Designing a nanobody against a mycobacterial Fur family regulator

This site on a Fur family transcriptional regulator from Mycobacteriaceae mixes hydrophobic side chains with polar and charged ones across a largely helical surface. A binder has to cover the former while compensating the latter for any water it displaces. All structures and outcomes here are computed from a structural model, so they are plausible but have not been measured.

The target sequence is: MLRQTLLSYLADARRSLTTAQLREHTEEHFRQPIVIETVYRSLTVLGRRGDVKRRNTSGRHTHWVRSSEARLGRK

The starting nanobody is: QLQLVESGGGLVQAGGSMRLSCAASRNIRYSLMGWHRQAPGKQRELVAKILFEDTNYADSVKGRFTISRDNTKNTVYLQMNSLKVEDTAVYYCAAEKLLKRETYWGQGTQVTVSS

Computed backbone of the complex, before any changes:
Amino acid sequence: MLRQTLLSYLADARRSLTTAQLREHTEEHFRQPIVIETVYRSLTVLGRRGDVKRRNTSGRHTHWVRSSEARLGRK
Amino acid sequence: QLQLVESGGGLVQAGGSMRLSCAASRNIRYSLMGWHRQAPGKQRELVAKILFEDTNYADSVKGRFTISRDNTKNTVYLQMNSLKVEDTAVYYCAAEKLLKRETYWGQGTQVTVSS
């Protein structure tokens, strides 16, 4: 549920999102507190699967973006 | 624009079964897909939704209806079993883009359950 929701957000985004931004969206969606470590862990699993990519910027939070290889339906 | 076309509705006797289809014009893999229904004189209500493998159902249809999808065909299905007269409604397919909170609707398909 959380993992799928995170992937849906990144597929909709036209830019990278930070772990904190994704946490905020998931808390609004589920209407309950979500620990940032849980979000980060879910994103790490998606990264190992090849569904998302980690982008680290200098001196800032980890950014995430959907891998183009995860796209289906091409239109 | 994402377009949704429902099919499979019609007349069925109570206790019967029916399968609805929703064909999408674009990729729906990452979208929250759902079926809603609206009976005459009533508000549109959620029936079922699916995001990847996660499904959720209205209590009134739980155990009788099953939502599924085929991403290679960009199609979502609603299998309706043990139909009751109160299931009579126009059934609408919906696609939701969660980040932008945008919802796309089909034109609907009529389901009529006779006693």
């Amino acid at each position: 549920m959380l993992r799928q929701t995170l992937l849906s957000y990144l597929a909709d985004a036209r830019r990278s999102l930070t772990t904190a931004q994704l946490r905020e969206h998931t808390e609004e969606h589920f209407r309950q507190p979500i620990v940032i470590e849980t979000v980060y862990r879910s994103l790490t699993v998606l990264g190992r699967r090849g569904d998302v990519k980690r982008r680290n910027t200098s001196g800032r939070h980890t950014h995430w973006v959907r891998s183009s290889e995860a796209r289906l339906g091409r239109k | 624009q994402l377009q949704l076309v429902e099919s499979g509705g019609g007349l069925v006797q109570a206790g019967g079964s029916m399968r609805l289809s929703c064909a999408a014009s674009r990729n729906i893999r990452y979208s929250l897909m759902g079926w809603h229904r609206q009976a005459p004189g009533k508000q549109r209500e959620l029936v079922a939704k699916i995001l990847f493998e996660d499904t959720n159902y209205a209590d009134s249809v739980k155990g009788r209806f099953t939502i599924s999808r085929d991403n290679t065909k960009n199609t979502v299905y609603l299998q309706m079993n043990s139909l009751k007269v109160e299931d009579t409604a126009v059934y609408y397919c919906a696609a939701e883009k969660l980040l932008k909170r945008e919802t796309y609707w089909g034109q609907g398909t009529q389901v009529t359950v006779s006693s």

Residues are numbered sequentially along each chain, not by an antibody scheme. At the start, the binder's CDR1 lays Y30 against target L7, A11 and R66, CDR2 meets target M1, Q4 and L7, and CDR3 covers target Y9, D12 and their neighbors.

The first variant changes R to F at position 29 and K to H at position 97, and is predicted to weaken binding. Binder R29 has no steady partner beforehand, while K97 rests against target D12. The variant cannot be placed reliably, so lost charge beside D12 is only a possible cause.

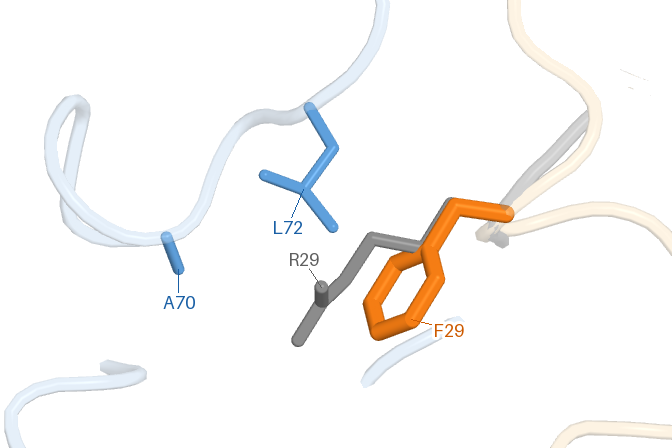
R to F at position 29, overlaid on the earlier pose near target A70 and L72, with the old side chain gray, the new one orange and target residues blue. In every panel, a dashed line is a polar contact in that particular model; some don't hold up in repeat predictions, and the text doesn't count them.

Changing Y to L at position 30 weakens predicted binding. Besides its packing, the tyrosine makes a backbone hydrogen bond to target S8. Leucine yields no dependable pose, which suggests that a smaller, branched side chain cannot replace the ring.

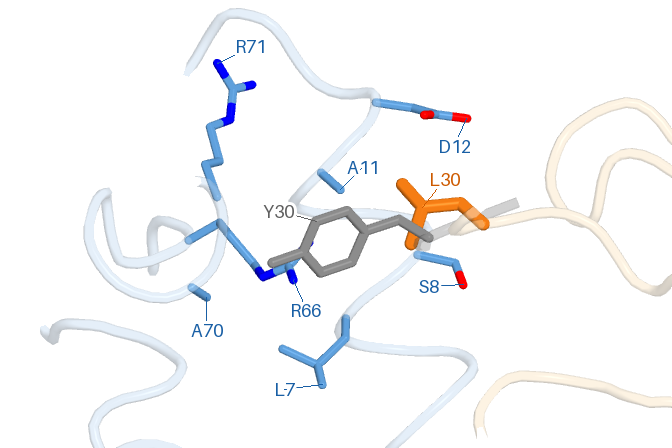
Y to L at position 30, with target L7, S8, A11 and R66.

Y to F at position 30 with K to R at position 97 is also predicted to weaken binding. The pair removes a hydroxyl from the ring lying on target L7, A11 and R66 and alters the cation beside D12. With no trustworthy pose, neither mutation can be singled out.

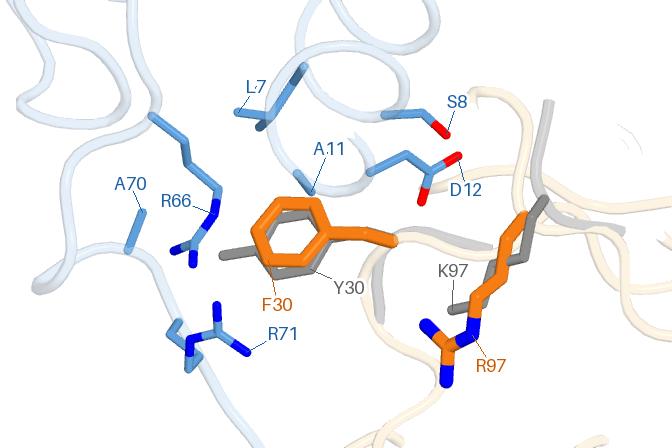
Y to F at position 30 and K to R at position 97, overlaid on the earlier pose near target L7, A11, D12 and R66.

N to Q at position 27 with R to W at position 29 leaves predicted binding about the same. Neither original residue has a steady contact. Now Q27 grazes target R71 and W29 lies against R74, but binder L98 loses its backbone hydrogen bond to D12, perhaps offsetting the gain. The starting design remains the best so far.

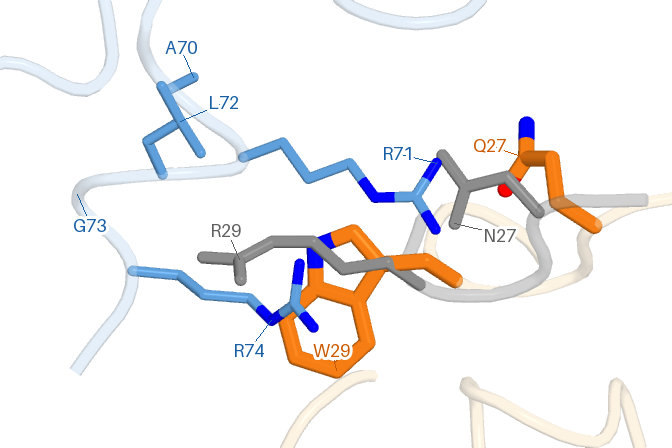
N to Q at position 27 and R to W at position 29, with target R71, L72 and R74.

K to R at position 97 with K to Y at position 100 is predicted to strengthen binding. Both act on target D12. Arginine adds a salt bridge to the packing that lysine provides, and where K100 only brushes D12, tyrosine rests against it and hydrogen bonds to its backbone. A fuller grip on this aspartate probably explains the gain, and both mutations are carried forward.

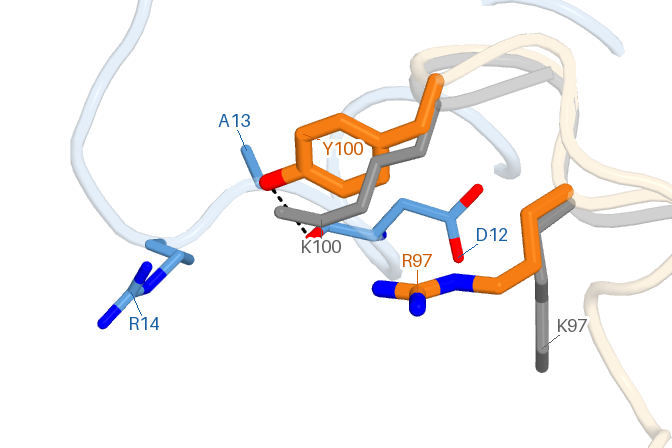
K to R at position 97 and K to Y at position 100, with target D12, A13 and R14.

S to M at position 31 with D to N at position 54 greatly strengthens predicted binding. Position 31 has no steady contact either way. Binder D54 by now only skims target M1 and Q4, whereas N54 settles against both, perhaps because a neutral amide is easier to bury than a carboxylate. Elsewhere, binder R29 reaches target L72, F52 reaches S8, and Y30 trades L7 and R66 for D12. Credit cannot be divided, and both mutations are kept.

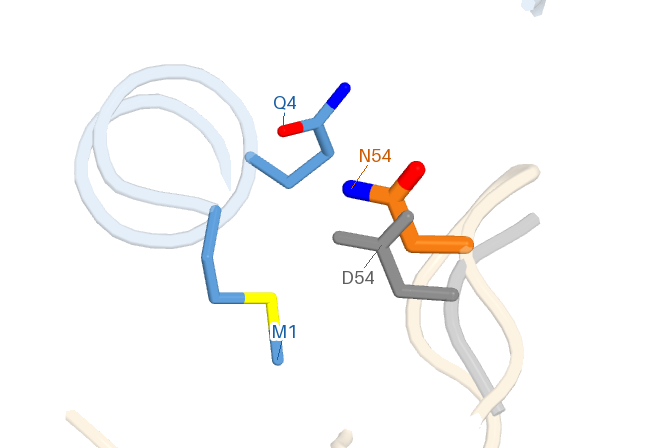
D to N at position 54, with target M1 and Q4.

R to L at position 97 with E to K at position 102 is predicted to weaken binding sharply. Leucine still touches target D12 and removes a like charge near R14, but gives up the salt bridge. That loss is the likelier cause, although position 102, which has no steady contact in either form, could act indirectly.

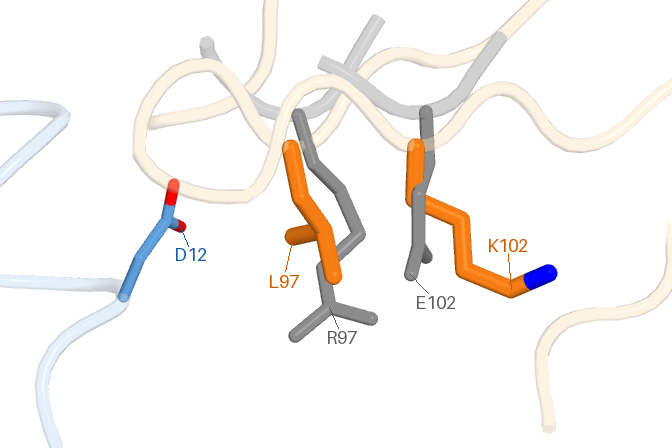
R to L at position 97 and E to K at position 102, with target D12.

Weaker binding is predicted for L to F at position 51 with R to K at position 101. Phenylalanine extends the leucine's contact with target Q4 to M1, T5 and S8, while lysine reduces the salt bridge with E28 to a glancing touch. Binder F52 also leaves target S8, so the larger ring may gain its contacts at a neighbor's expense.

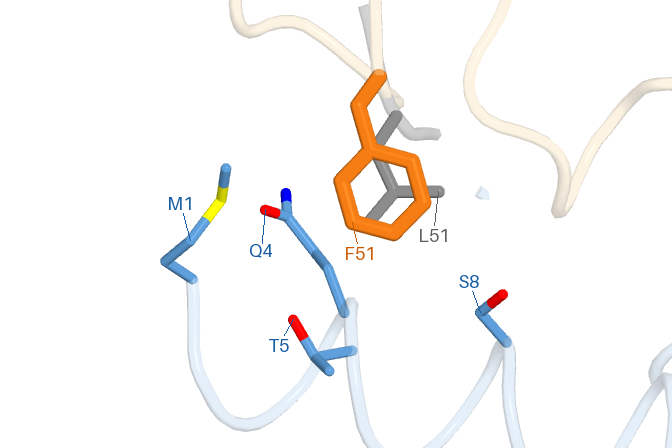
L to F at position 51, with target M1, Q4, T5 and S8.

F to I at position 52 with E to D at position 53 weakens predicted binding too. Isoleucine keeps target Q4 and L7 but loses S8 and L72, and aspartate keeps the hydrogen bond to Q4 but loses K75. The smaller side chains appear to lack the necessary reach.

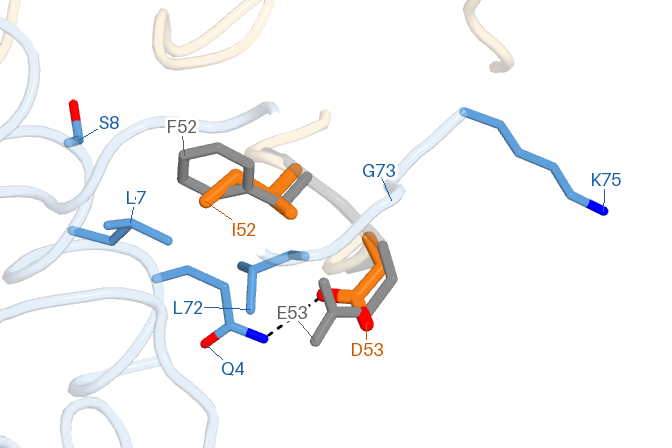
F to I at position 52 and E to D at position 53, with target Q4, L7, S8, L72 and K75.

On its own, R to E at position 29 is predicted to strengthen binding. Both side chains lie against target L72, and binder F52 loses its contact there, so packing does not explain the gain. An acid plausibly suits the target's basic tail, which includes R71 and R74. This variant becomes the best design so far.

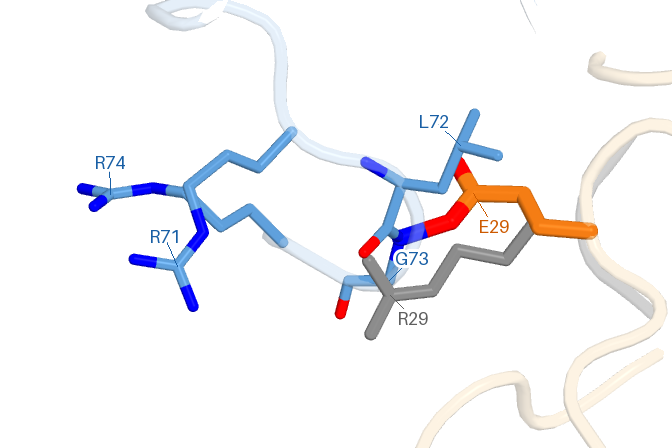
R to E at position 29, with target R71, L72 and R74.

Y to H at position 100 with R to S at position 101 is expected to weaken binding greatly. Beforehand, Y100 leans on target D12 and R101 just reaches E28. Shrinking both may undermine CDR3, but there is no reliable pose to show how.

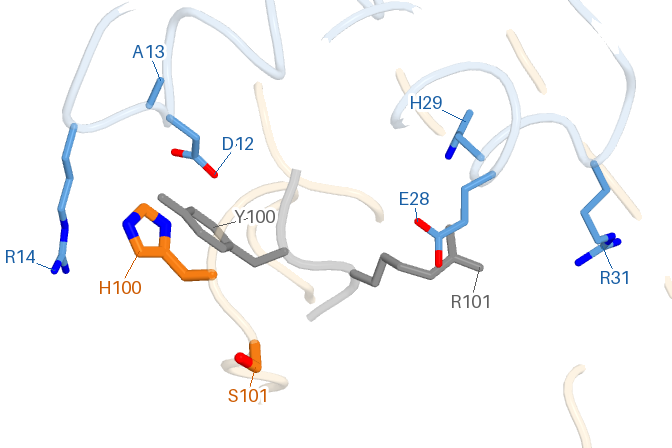
Y to H at position 100 and R to S at position 101, with target D12, R14 and E28.

L to F at position 51 with R to K at position 101, now in the design carrying E29, is predicted to weaken binding severely. This time lysine forms a salt bridge with target E28, which arginine only grazes. Phenylalanine exchanges target M1 for T5, while binder F52 loses S8 and E53 loses a salt bridge to target R49. This points toward disruption of CDR2, without isolating it.

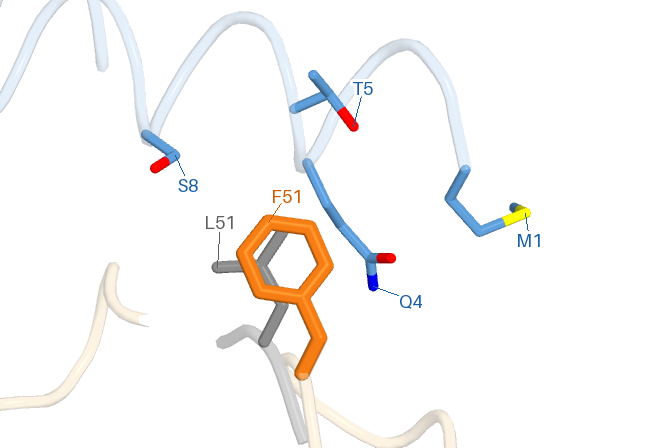
L to F at position 51, beside target M1, Q4, T5 and S8.

With E to D at position 53 and Y to H at position 100, predicted binding is much weaker. Aspartate retains the hydrogen bond to target Q4 but loses the packing there and the salt bridge to R49, probably because it is one carbon shorter. Histidine replaces the tyrosine's packing against target D12 with a hydrogen bond. Either change could carry the cost.

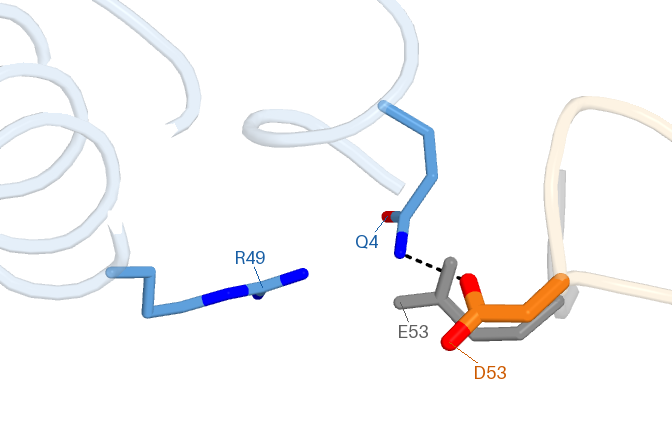
E to D at position 53, with target Q4 and R49.

R to K at position 97 with Y to K at position 100 greatly weakens predicted binding. The original lysines replace the residues that form a salt bridge with target D12 and rest against it, and no dependable pose results. Positive charge alone seems insufficient here.

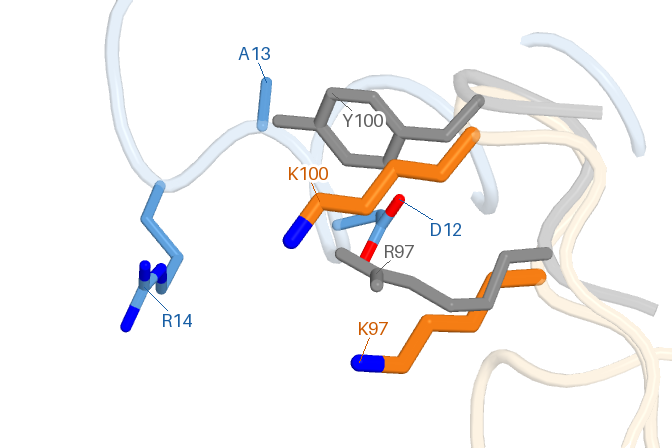
R to K at position 97 and Y to K at position 100, with target D12, A13 and R14.

E to R at position 29 with L to W at position 51 is predicted to weaken binding sharply. Position 29 loses its acid and its contact with target L72. Tryptophan adds target T5 and a hydrogen bond to S8, yet binder F52 again loses S8 and E53 loses R49, consistent with crowding in CDR2.

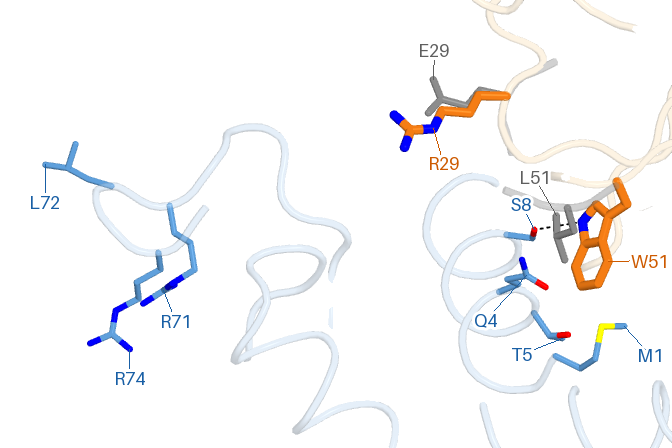
E to R at position 29 and L to W at position 51, with target Q4, T5, S8 and L72.

Much weaker binding is predicted for L to I at position 98 with Y to T at position 100. Binder L98 sits against target T5, Y9 and H29, and Y100 against D12. Both replacements branch close to the backbone and might distort the loop, but the pose is too uncertain to tell.

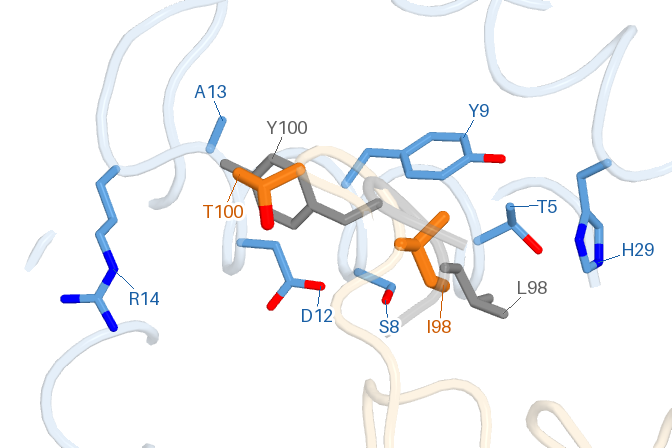
L to I at position 98 and Y to T at position 100, with target T5, Y9, D12 and H29.

The best design overall carries E29, M31, N54, R97 and Y100. It has a confidently modelled interface and is predicted to bind far more strongly than the start.

Its sequence is: QLQLVESGGGLVQAGGSMRLSCAASRNIEYMLMGWHRQAPGKQRELVAKILFENTNYADSVKGRFTISRDNTKNTVYLQMNSLKVEDTAVYYCAAERLLYRETYWGQGTQVTVSS

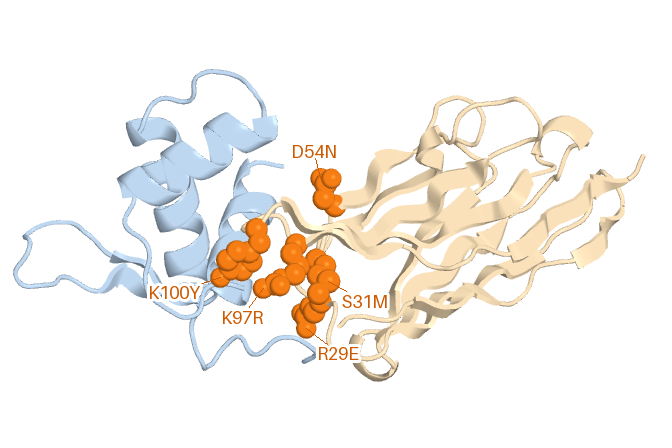
The final complex, with the target pale blue, the binder pale orange and side chains that differ from the start as orange spheres.

The predictions favor a binder that holds the target's first helix with all three loops. In CDR3, that means arginine at 97 paired with tyrosine at 100 around target D12, and leucines at 98 and 99 over target Y9, H25 and H29. In CDR2, they favor leucine at 51, phenylalanine at 52 and a neutral amide at 54 around target Q4, with a glutamate at 53 long enough to reach R49. In CDR1, they favor tyrosine at 30 against the helix and an acid at 29 near the basic tail. Only those last two preferences rest on single mutations, and M31 has no demonstrated role of its own.

The predictions argue against large rings at 51, smaller side chains at 30, 52, 53 and 100, and giving up the salt bridge from 97. Extra contacts at one position are a poor guide when its neighbors lose theirs.